# Designing a minibinder for an LprI-like domain

The target was a lysozyme inhibitor LprI-like N-terminal domain-containing protein from Cupriavidus.

Target sequence: MIVKHAAALAVLAGACQFANAADCMEQAVTTVQMQSCAQETFDAANAEYAQEYRKLTKVLNARERQQLNASQKSFLEYQRRACELETGRTAGGSIGGVAVQLCQARLTQWRTGELKRLTDCQEGDVSCRRP

Starting binder: GSSSSSAVKLVAIMQILLMIKIVEGSPFSDAEDMVEFMKDLIEDIEEEVDEVDKEDAKEILERVEELIKKVKNPKVKEKLKEAREKVKKVI

The two are predicted to dock like this:
């Protein structure tokens, strides 16, 4: 008799709570679930970006850090304008916040990839001597 | 002006939070450039948005106050206090 209730609890706890942020949007069916998932996706993208940004600054000299900061400013301006264009019709209300967070997360994830390429070049990849 | 869309306000807040996260994880000896950039970002955003949500403003202020308490370098601490005052203007 004791075995039956233990199995049911394990299934519920394991299946829903450990989905990564991308998978959680596929499973979301309510506005509240979509909002929570968009927030998780945004937070994860920002955490990875911040880690890669810091990693890159450690291998750059002072002039290169100034160039990185200038490019960062351009990226953030682009992101604001691009996400306003992409989500402007749905930005109001609760569902609008989901779209904005997902737009920012996607562009942040793309930019994170670019920072990783720059870091790899600084760590001795001679093929990265291009402009 | 006051006609900023909800998308612009949300993006701007999220960008400030991103820069705070970058500073939080940085060695304090290296943080001066990042804090200077965060100050510039806040100024640019102040020009684009009139007012932010109180919950977002509280979160930003709390995180900046935590950084001020943790930082030992006087130059970085003073720049963080300047950033704090600029955040208060966005509220």

Every structure and every change in binding described here was predicted by computation, and none was measured.

## The first helix and its neighbors

We begin with a variant that changed the binder's Val11 to Tyr and Phe37 to Lys. It ranked far below the starting design, our initial baseline. Val11 had rested against the target's Arg80 and Gln104, and Phe37 against its Gln72, Lys73 and Leu76. The variant had no reliable pose, but tyrosine may have been too bulky, or the new lysine repelled by Lys73.

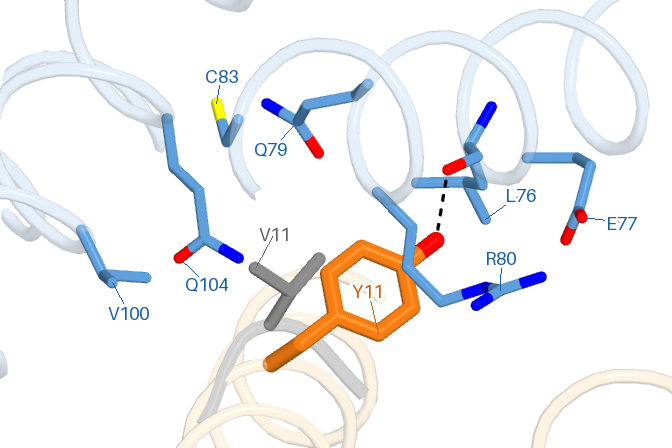
Val11 to Tyr near the target's Arg80, Val100 and Gln104, with the old side chain gray, the new one orange and target residues blue. Dashes in these pictures mark polar contacts in a single prediction; the text goes by what most predictions agree on, which may be fewer bonds.

Asp33 to Glu with Glu85 to Lys ranked lower. The binder's Asp33 had formed a salt bridge with the target's Arg65, while Glu85 had no steady contact. Glutamate keeps the charge and extends the reach, but with the pose uncertain, the cause remained unclear.

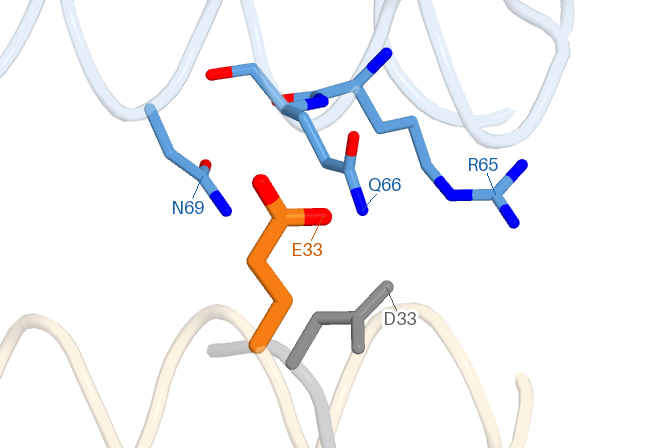
Asp33 to Glu, laid onto the earlier pose, near the target's Arg65 and Asn69.

Next came Leu18 to Gln, Glu59 to Arg and Glu85 to Lys, together predicted to stabilize the complex. The binder's Gln18 kept leucine's packing against the target's Asn46 and Tyr49, and its amide added hydrogen bonds to Gln72 and Thr108. The binder's Arg59 and Asp30 gained salt bridges to the target's Asp43 and Arg65, respectively, while Lys85 made no steady contact. Any of these gains could have helped, and all three mutations entered the baseline.

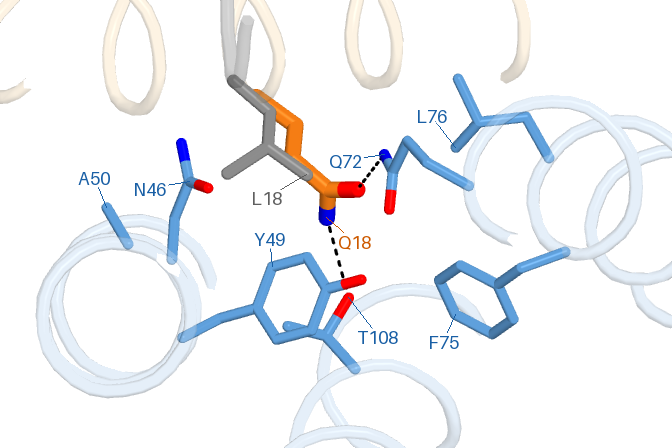
Leu18 to Gln among the target's Asn46, Tyr49, Gln72 and Thr108.

Leu10 to Asn, on its own, ranked higher and was kept. Leucine had packed against the target's Gly97 and Val100, whereas asparagine only grazed Gly97 and Gln104. The binder's Val11 now reached Val100, so a smaller, polar residue at position 10 may have let its neighbor settle in.

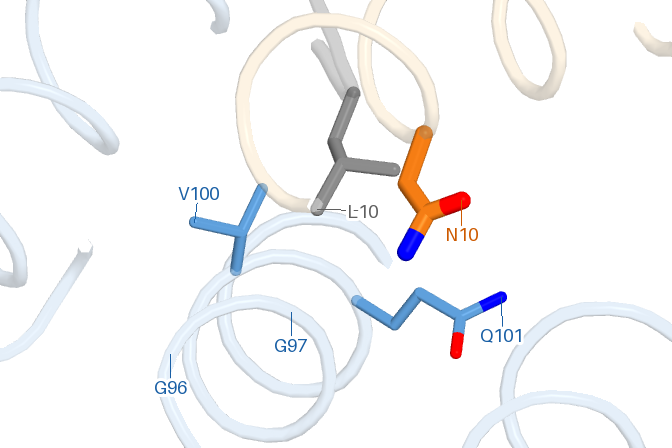
Leu10 to Asn beside the target's Gly97 and Val100.

Combining Asn10 to Gly with Ile22 to Met was predicted to destabilize the complex greatly, and gave no dependable pose. Asn10 had made only light contact, while Ile22 had lain against the target's Tyr53 and Gln72. Glycine might have loosened the helix, or flexible methionine might have fitted less well than branched isoleucine.

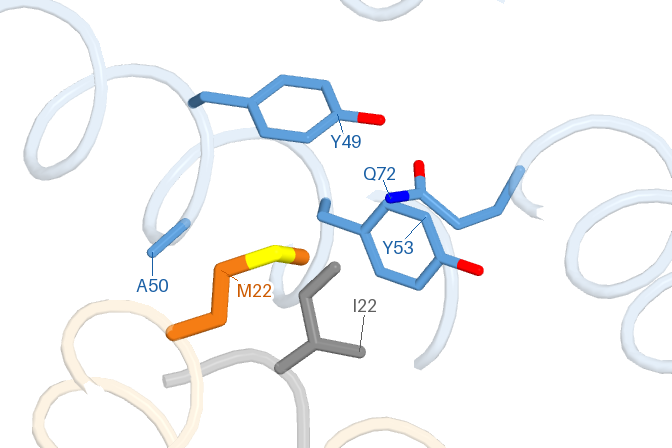
Ile22 to Met near the target's Tyr53 and Gln72.

## The second helix and the loop before it

A variant carrying Pro27 to Asn, Asp30 to Glu and Asp33 to His ranked much lower. Glu30 preserved the salt bridge to the target's Arg65, but Asn27 lost proline's light contact with Thr57 and Arg65. The binder's Asp33, by now paired with the target's Lys73, gave way to a histidine that merely brushed Asn69. The binder's Ile22 also traded the target's Gln72 for Ala50. Losing a charge pair and a loop-stiffening proline could both have mattered.

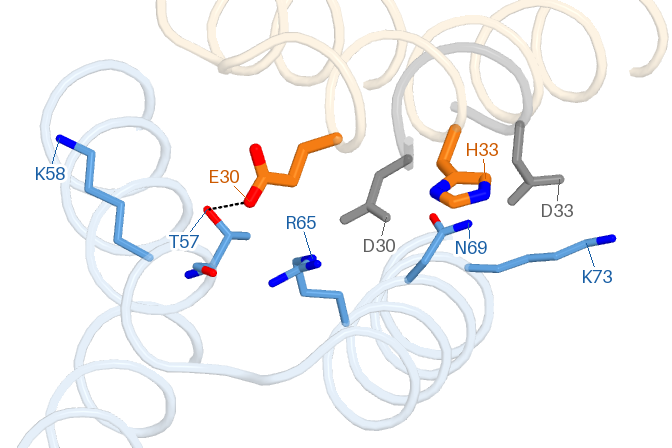
Asp30 to Glu and Asp33 to His near the target's Arg65, Asn69 and Lys73.

## Along the first helix and across to the second

Asn10 to Tyr ranked below the baseline. The ring packed against the target's Gly97 and Val100, much as leucine had, but the binder's Val11 lost its packing on the target's Gln104. Extra bulk here seemed to come at the neighbor's expense.

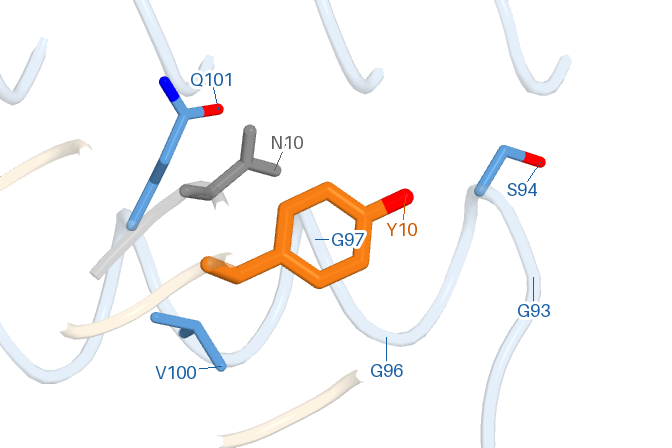
Asn10 to Tyr beside the target's Gly97 and Val100.

With Gln18 to Met and Met34 to Ala, the ranking fell sharply and the pose became uncertain. Methionine could not be expected to replace Gln18's hydrogen bond to the target's Gln72. Alanine was probably too short to cover the target's Asn69 and Gln72 as Met34 had.

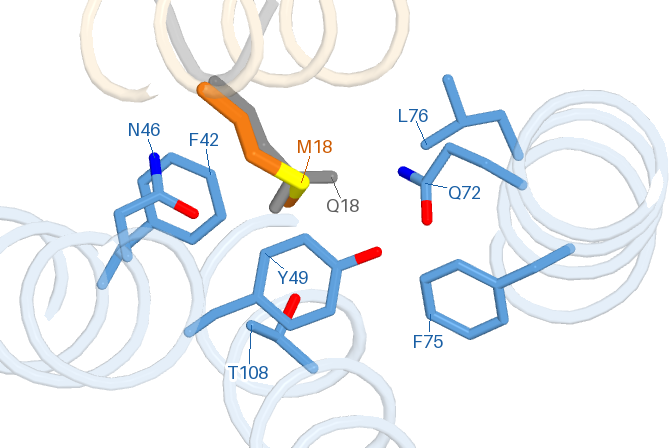
Gln18 to Met among the target's Asn46, Tyr49 and Gln72.

Gln15 to Asn, paired with Ile22 to Met, also ranked far lower, with no trustworthy pose. Gln15 had packed on the target's Leu76 and hydrogen-bonded to its backbone and to Gln79. Asparagine offers the same amide one carbon shorter, perhaps out of reach. Methionine at position 22 had now appeared in two poorly ranked variants, though never alone.

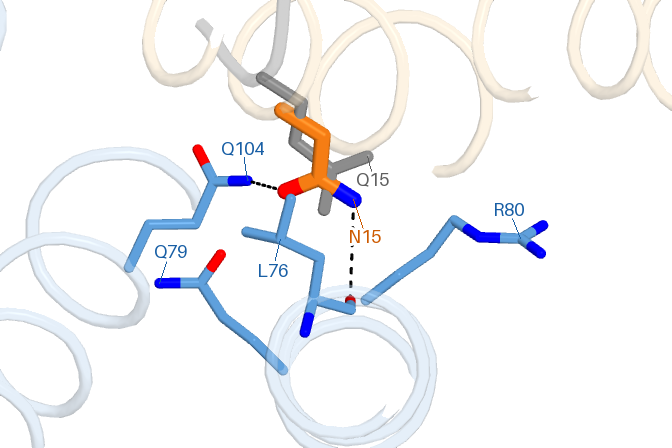
Gln15 to Asn near the target's Leu76 and Gln79.

Met14 to Pro, Gln15 to Lys and Arg59 to Leu were together predicted to destabilize the complex severely. Met14 had contacted the target's Phe42, Gln101 and Gln104, while Arg59 only skimmed Gln39 in this baseline. No clear pose emerged, but proline tends to break helices, and lysine would replace Gln15's amide with a positive charge near the target's Arg80.

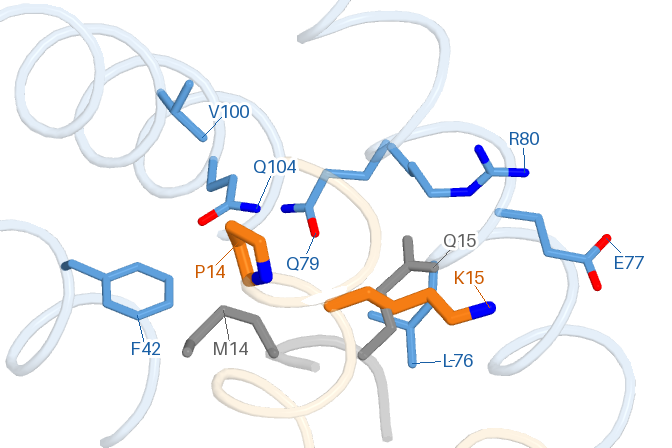
Gln15 to Lys and Met14 to Pro near the target's Phe42, Leu76, Gln79 and Arg80.

The variant with Asp30 to Thr, Met34 to Phe and Arg59 to Lys ranked far lower and could not be placed reliably. Lysine kept position 59 positive, but threonine lacked the charge that had paired Asp30 with the target's Arg65. A rigid ring may also have fitted poorly where Met34 met the target's Asn69 and Gln72.

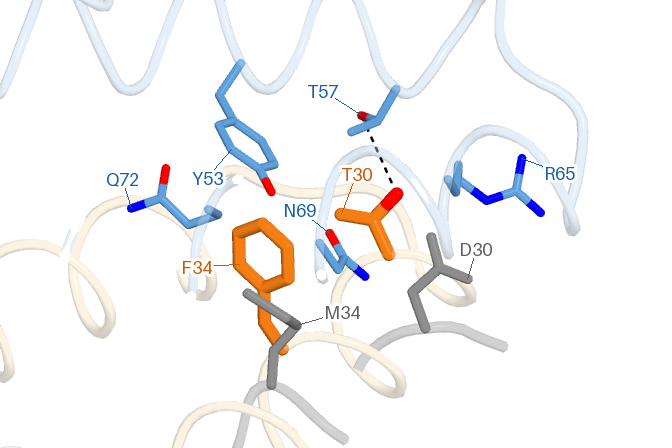
Met34 to Phe and Asp30 to Thr near the target's Arg65, Asn69 and Gln72.

## The core and rim of the interface

Leu17 to Gln with Ser29 to Tyr ranked far beneath the baseline, again without a settled pose. Leu17 had only grazed the target's Asn46, and Ser29 its Arg65, so these contacts did not explain the large drop.

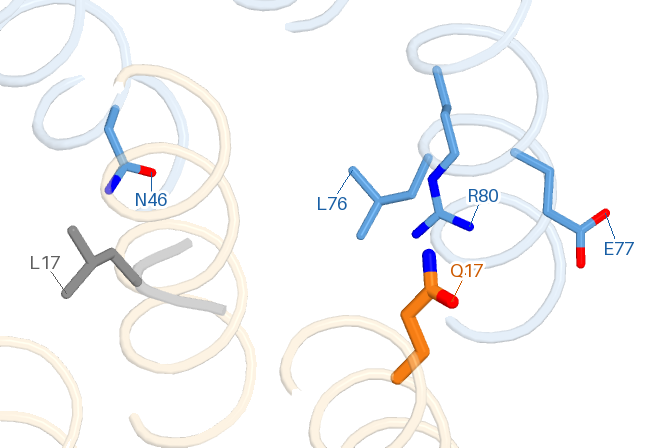
Leu17 to Gln, laid onto the earlier pose, with the target's Asn46, Leu76 and Arg80.

Val11 to Ile with Ser29 to Glu was predicted to stabilize the complex, and both were carried forward. Isoleucine retained valine's packing on the target's Arg80, Val100 and Gln104, along with the backbone hydrogen bond to Gln104. Glu29 still only brushed the target's Arg65, and the binder's Asp44 lost a salt bridge to the target's Arg80. The contacts offered no clear explanation, though a snugger fit or attraction toward Arg65 was plausible.

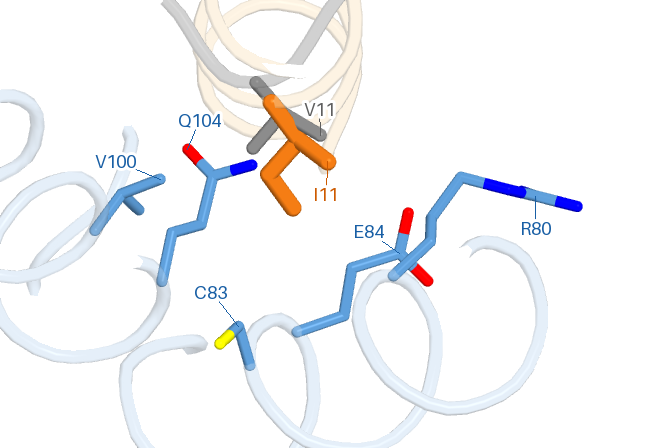
Val11 to Ile among the target's Arg80, Val100 and Gln104.

Asp30 to Leu, Phe37 to Gln and Arg59 to Phe brought a steep fall in rank. Leu30 packed on the target's Thr57 and Arg65 but gave up the salt bridge. Gln37 stayed against the target's Lys73 and hydrogen-bonded to the Asn69 backbone, but left Leu76. Phe59 lost arginine's bonds to the target's Gln39 and Asp43, and the binder's Gln18 and Met19 lost contacts with the target's Gln72. New packing by the binder's Val8 and Ile11 apparently could not compensate.

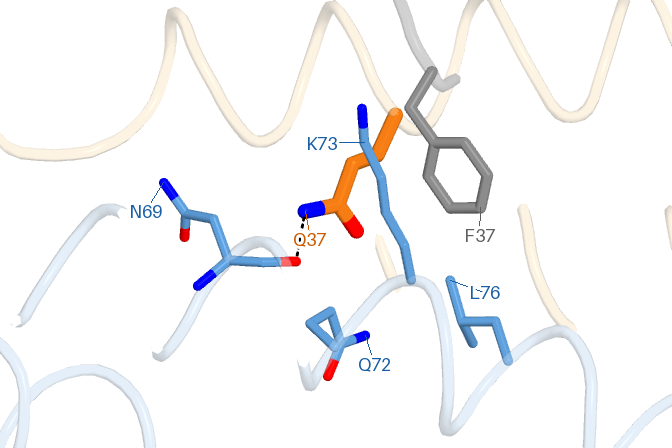
Phe37 to Gln near the target's Asn69, Lys73 and Leu76.

Changing Ile11 to Val, Lys21 to Arg and Arg59 to Glu ranked lower. Valine lost contact with the target's Val100, and Arg21 stayed on Asn46 while exchanging Ala50 for Ala47. Glu59 made no steady contact, as one would expect of an acid replacing the partner of the target's Asp43.

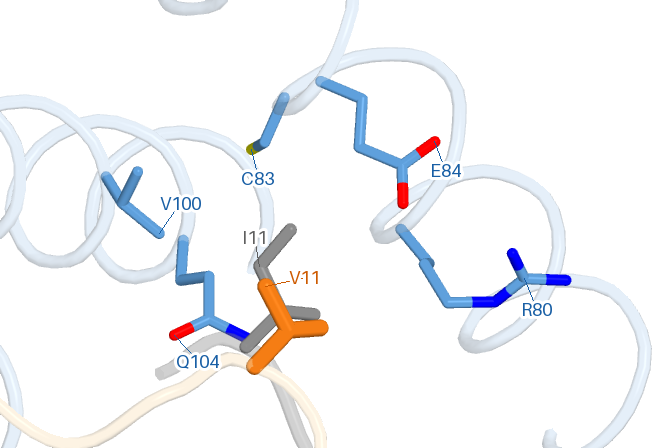
Ile11 to Val among the target's Arg80, Val100 and Gln104.

Met14 to Tyr, Ile22 to Val and Asp33 to Gln were predicted to destabilize the complex. Tyrosine kept methionine's contacts and added the target's Val100. However, the shorter Val22 held the target's Tyr53 without reaching Gln72, and Gln33 exchanged the Lys73 salt bridge for a hydrogen bond to Asn69. Those losses may have outweighed the added packing.

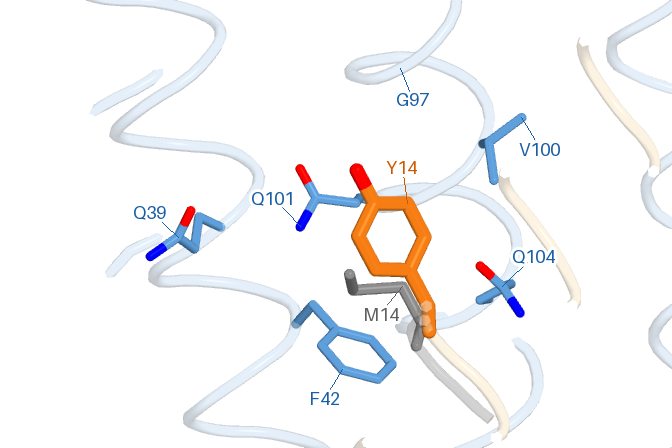
Met14 to Tyr near the target's Phe42, Val100, Gln101 and Gln104.

Ala7 to Ile with Met14 to Gly ranked higher and became the baseline. Alanine had just reached the target's Ala91, whereas isoleucine packed against Glu84, Ala91 and Val100. Glycine kept only faint contact with the target's Phe42 and Gln104. The binder's Asn10 gained packing on the target's Val100, and Ile11 exchanged packing on Gln104 for Cys83 and Glu84. The helix may have reseated, though neither mutation could be credited alone.

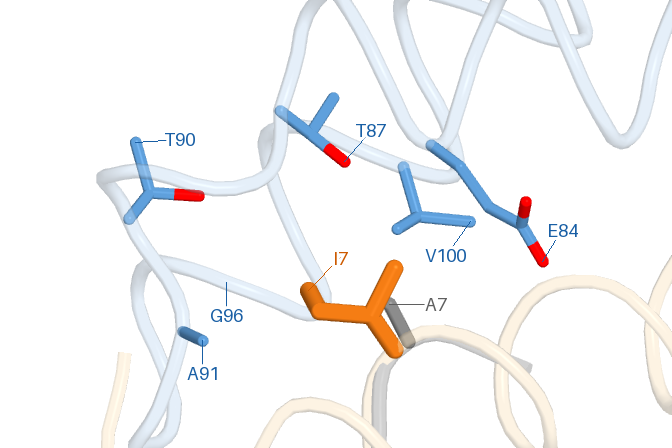
Ala7 to Ile near the target's Glu84, Ala91 and Val100.

## What this target asks of a binder

That variant was the best overall, ranking far above the start with a confidently predicted interface. It carried Ala7 to Ile, Leu10 to Asn, Val11 to Ile, Met14 to Gly, Leu18 to Gln, Ser29 to Glu, Glu59 to Arg and Glu85 to Lys.

Final binder: GSSSSSIVKNIAIGQILQMIKIVEGSPFEDAEDMVEFMKDLIEDIEEEVDEVDKEDAKRILERVEELIKKVKNPKVKEKLKEARKKVKKVI

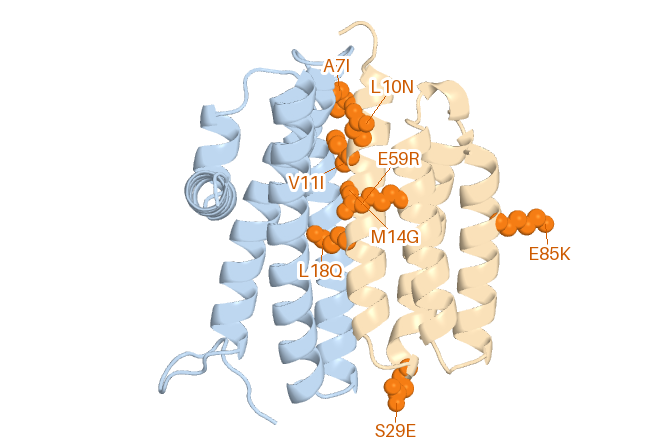
The final complex, with the target pale blue, the binder pale orange and side chains that differ from the start as orange spheres.

The predictions favored a first helix with branched hydrophobic side chains at positions 7 and 11, against the target's Glu84 and Val100, and a small polar residue at 10. They favored glutamines at binder positions 15 and 18, hydrogen-bonding to the target's Leu76 backbone and Gln79, and to its Asn46, Gln72 and Thr108, respectively. The binder's Met19, Ile22, Met34 and Phe37 supplied nonpolar packing across the target's Tyr53, Asn69, Gln72 and Leu76.

Around this core, the predictions favored complementary charges: acids at binder positions 30 and 33 for the target's Arg65 and Lys73, and arginine at 59 for its Asp43.

They argued against removing those charges, replacing either glutamine, putting bulky rings at 10 or 11, or placing proline within the first helix. Only position 10 was ever mutated alone, so the other preferences remain inferences from combined mutations.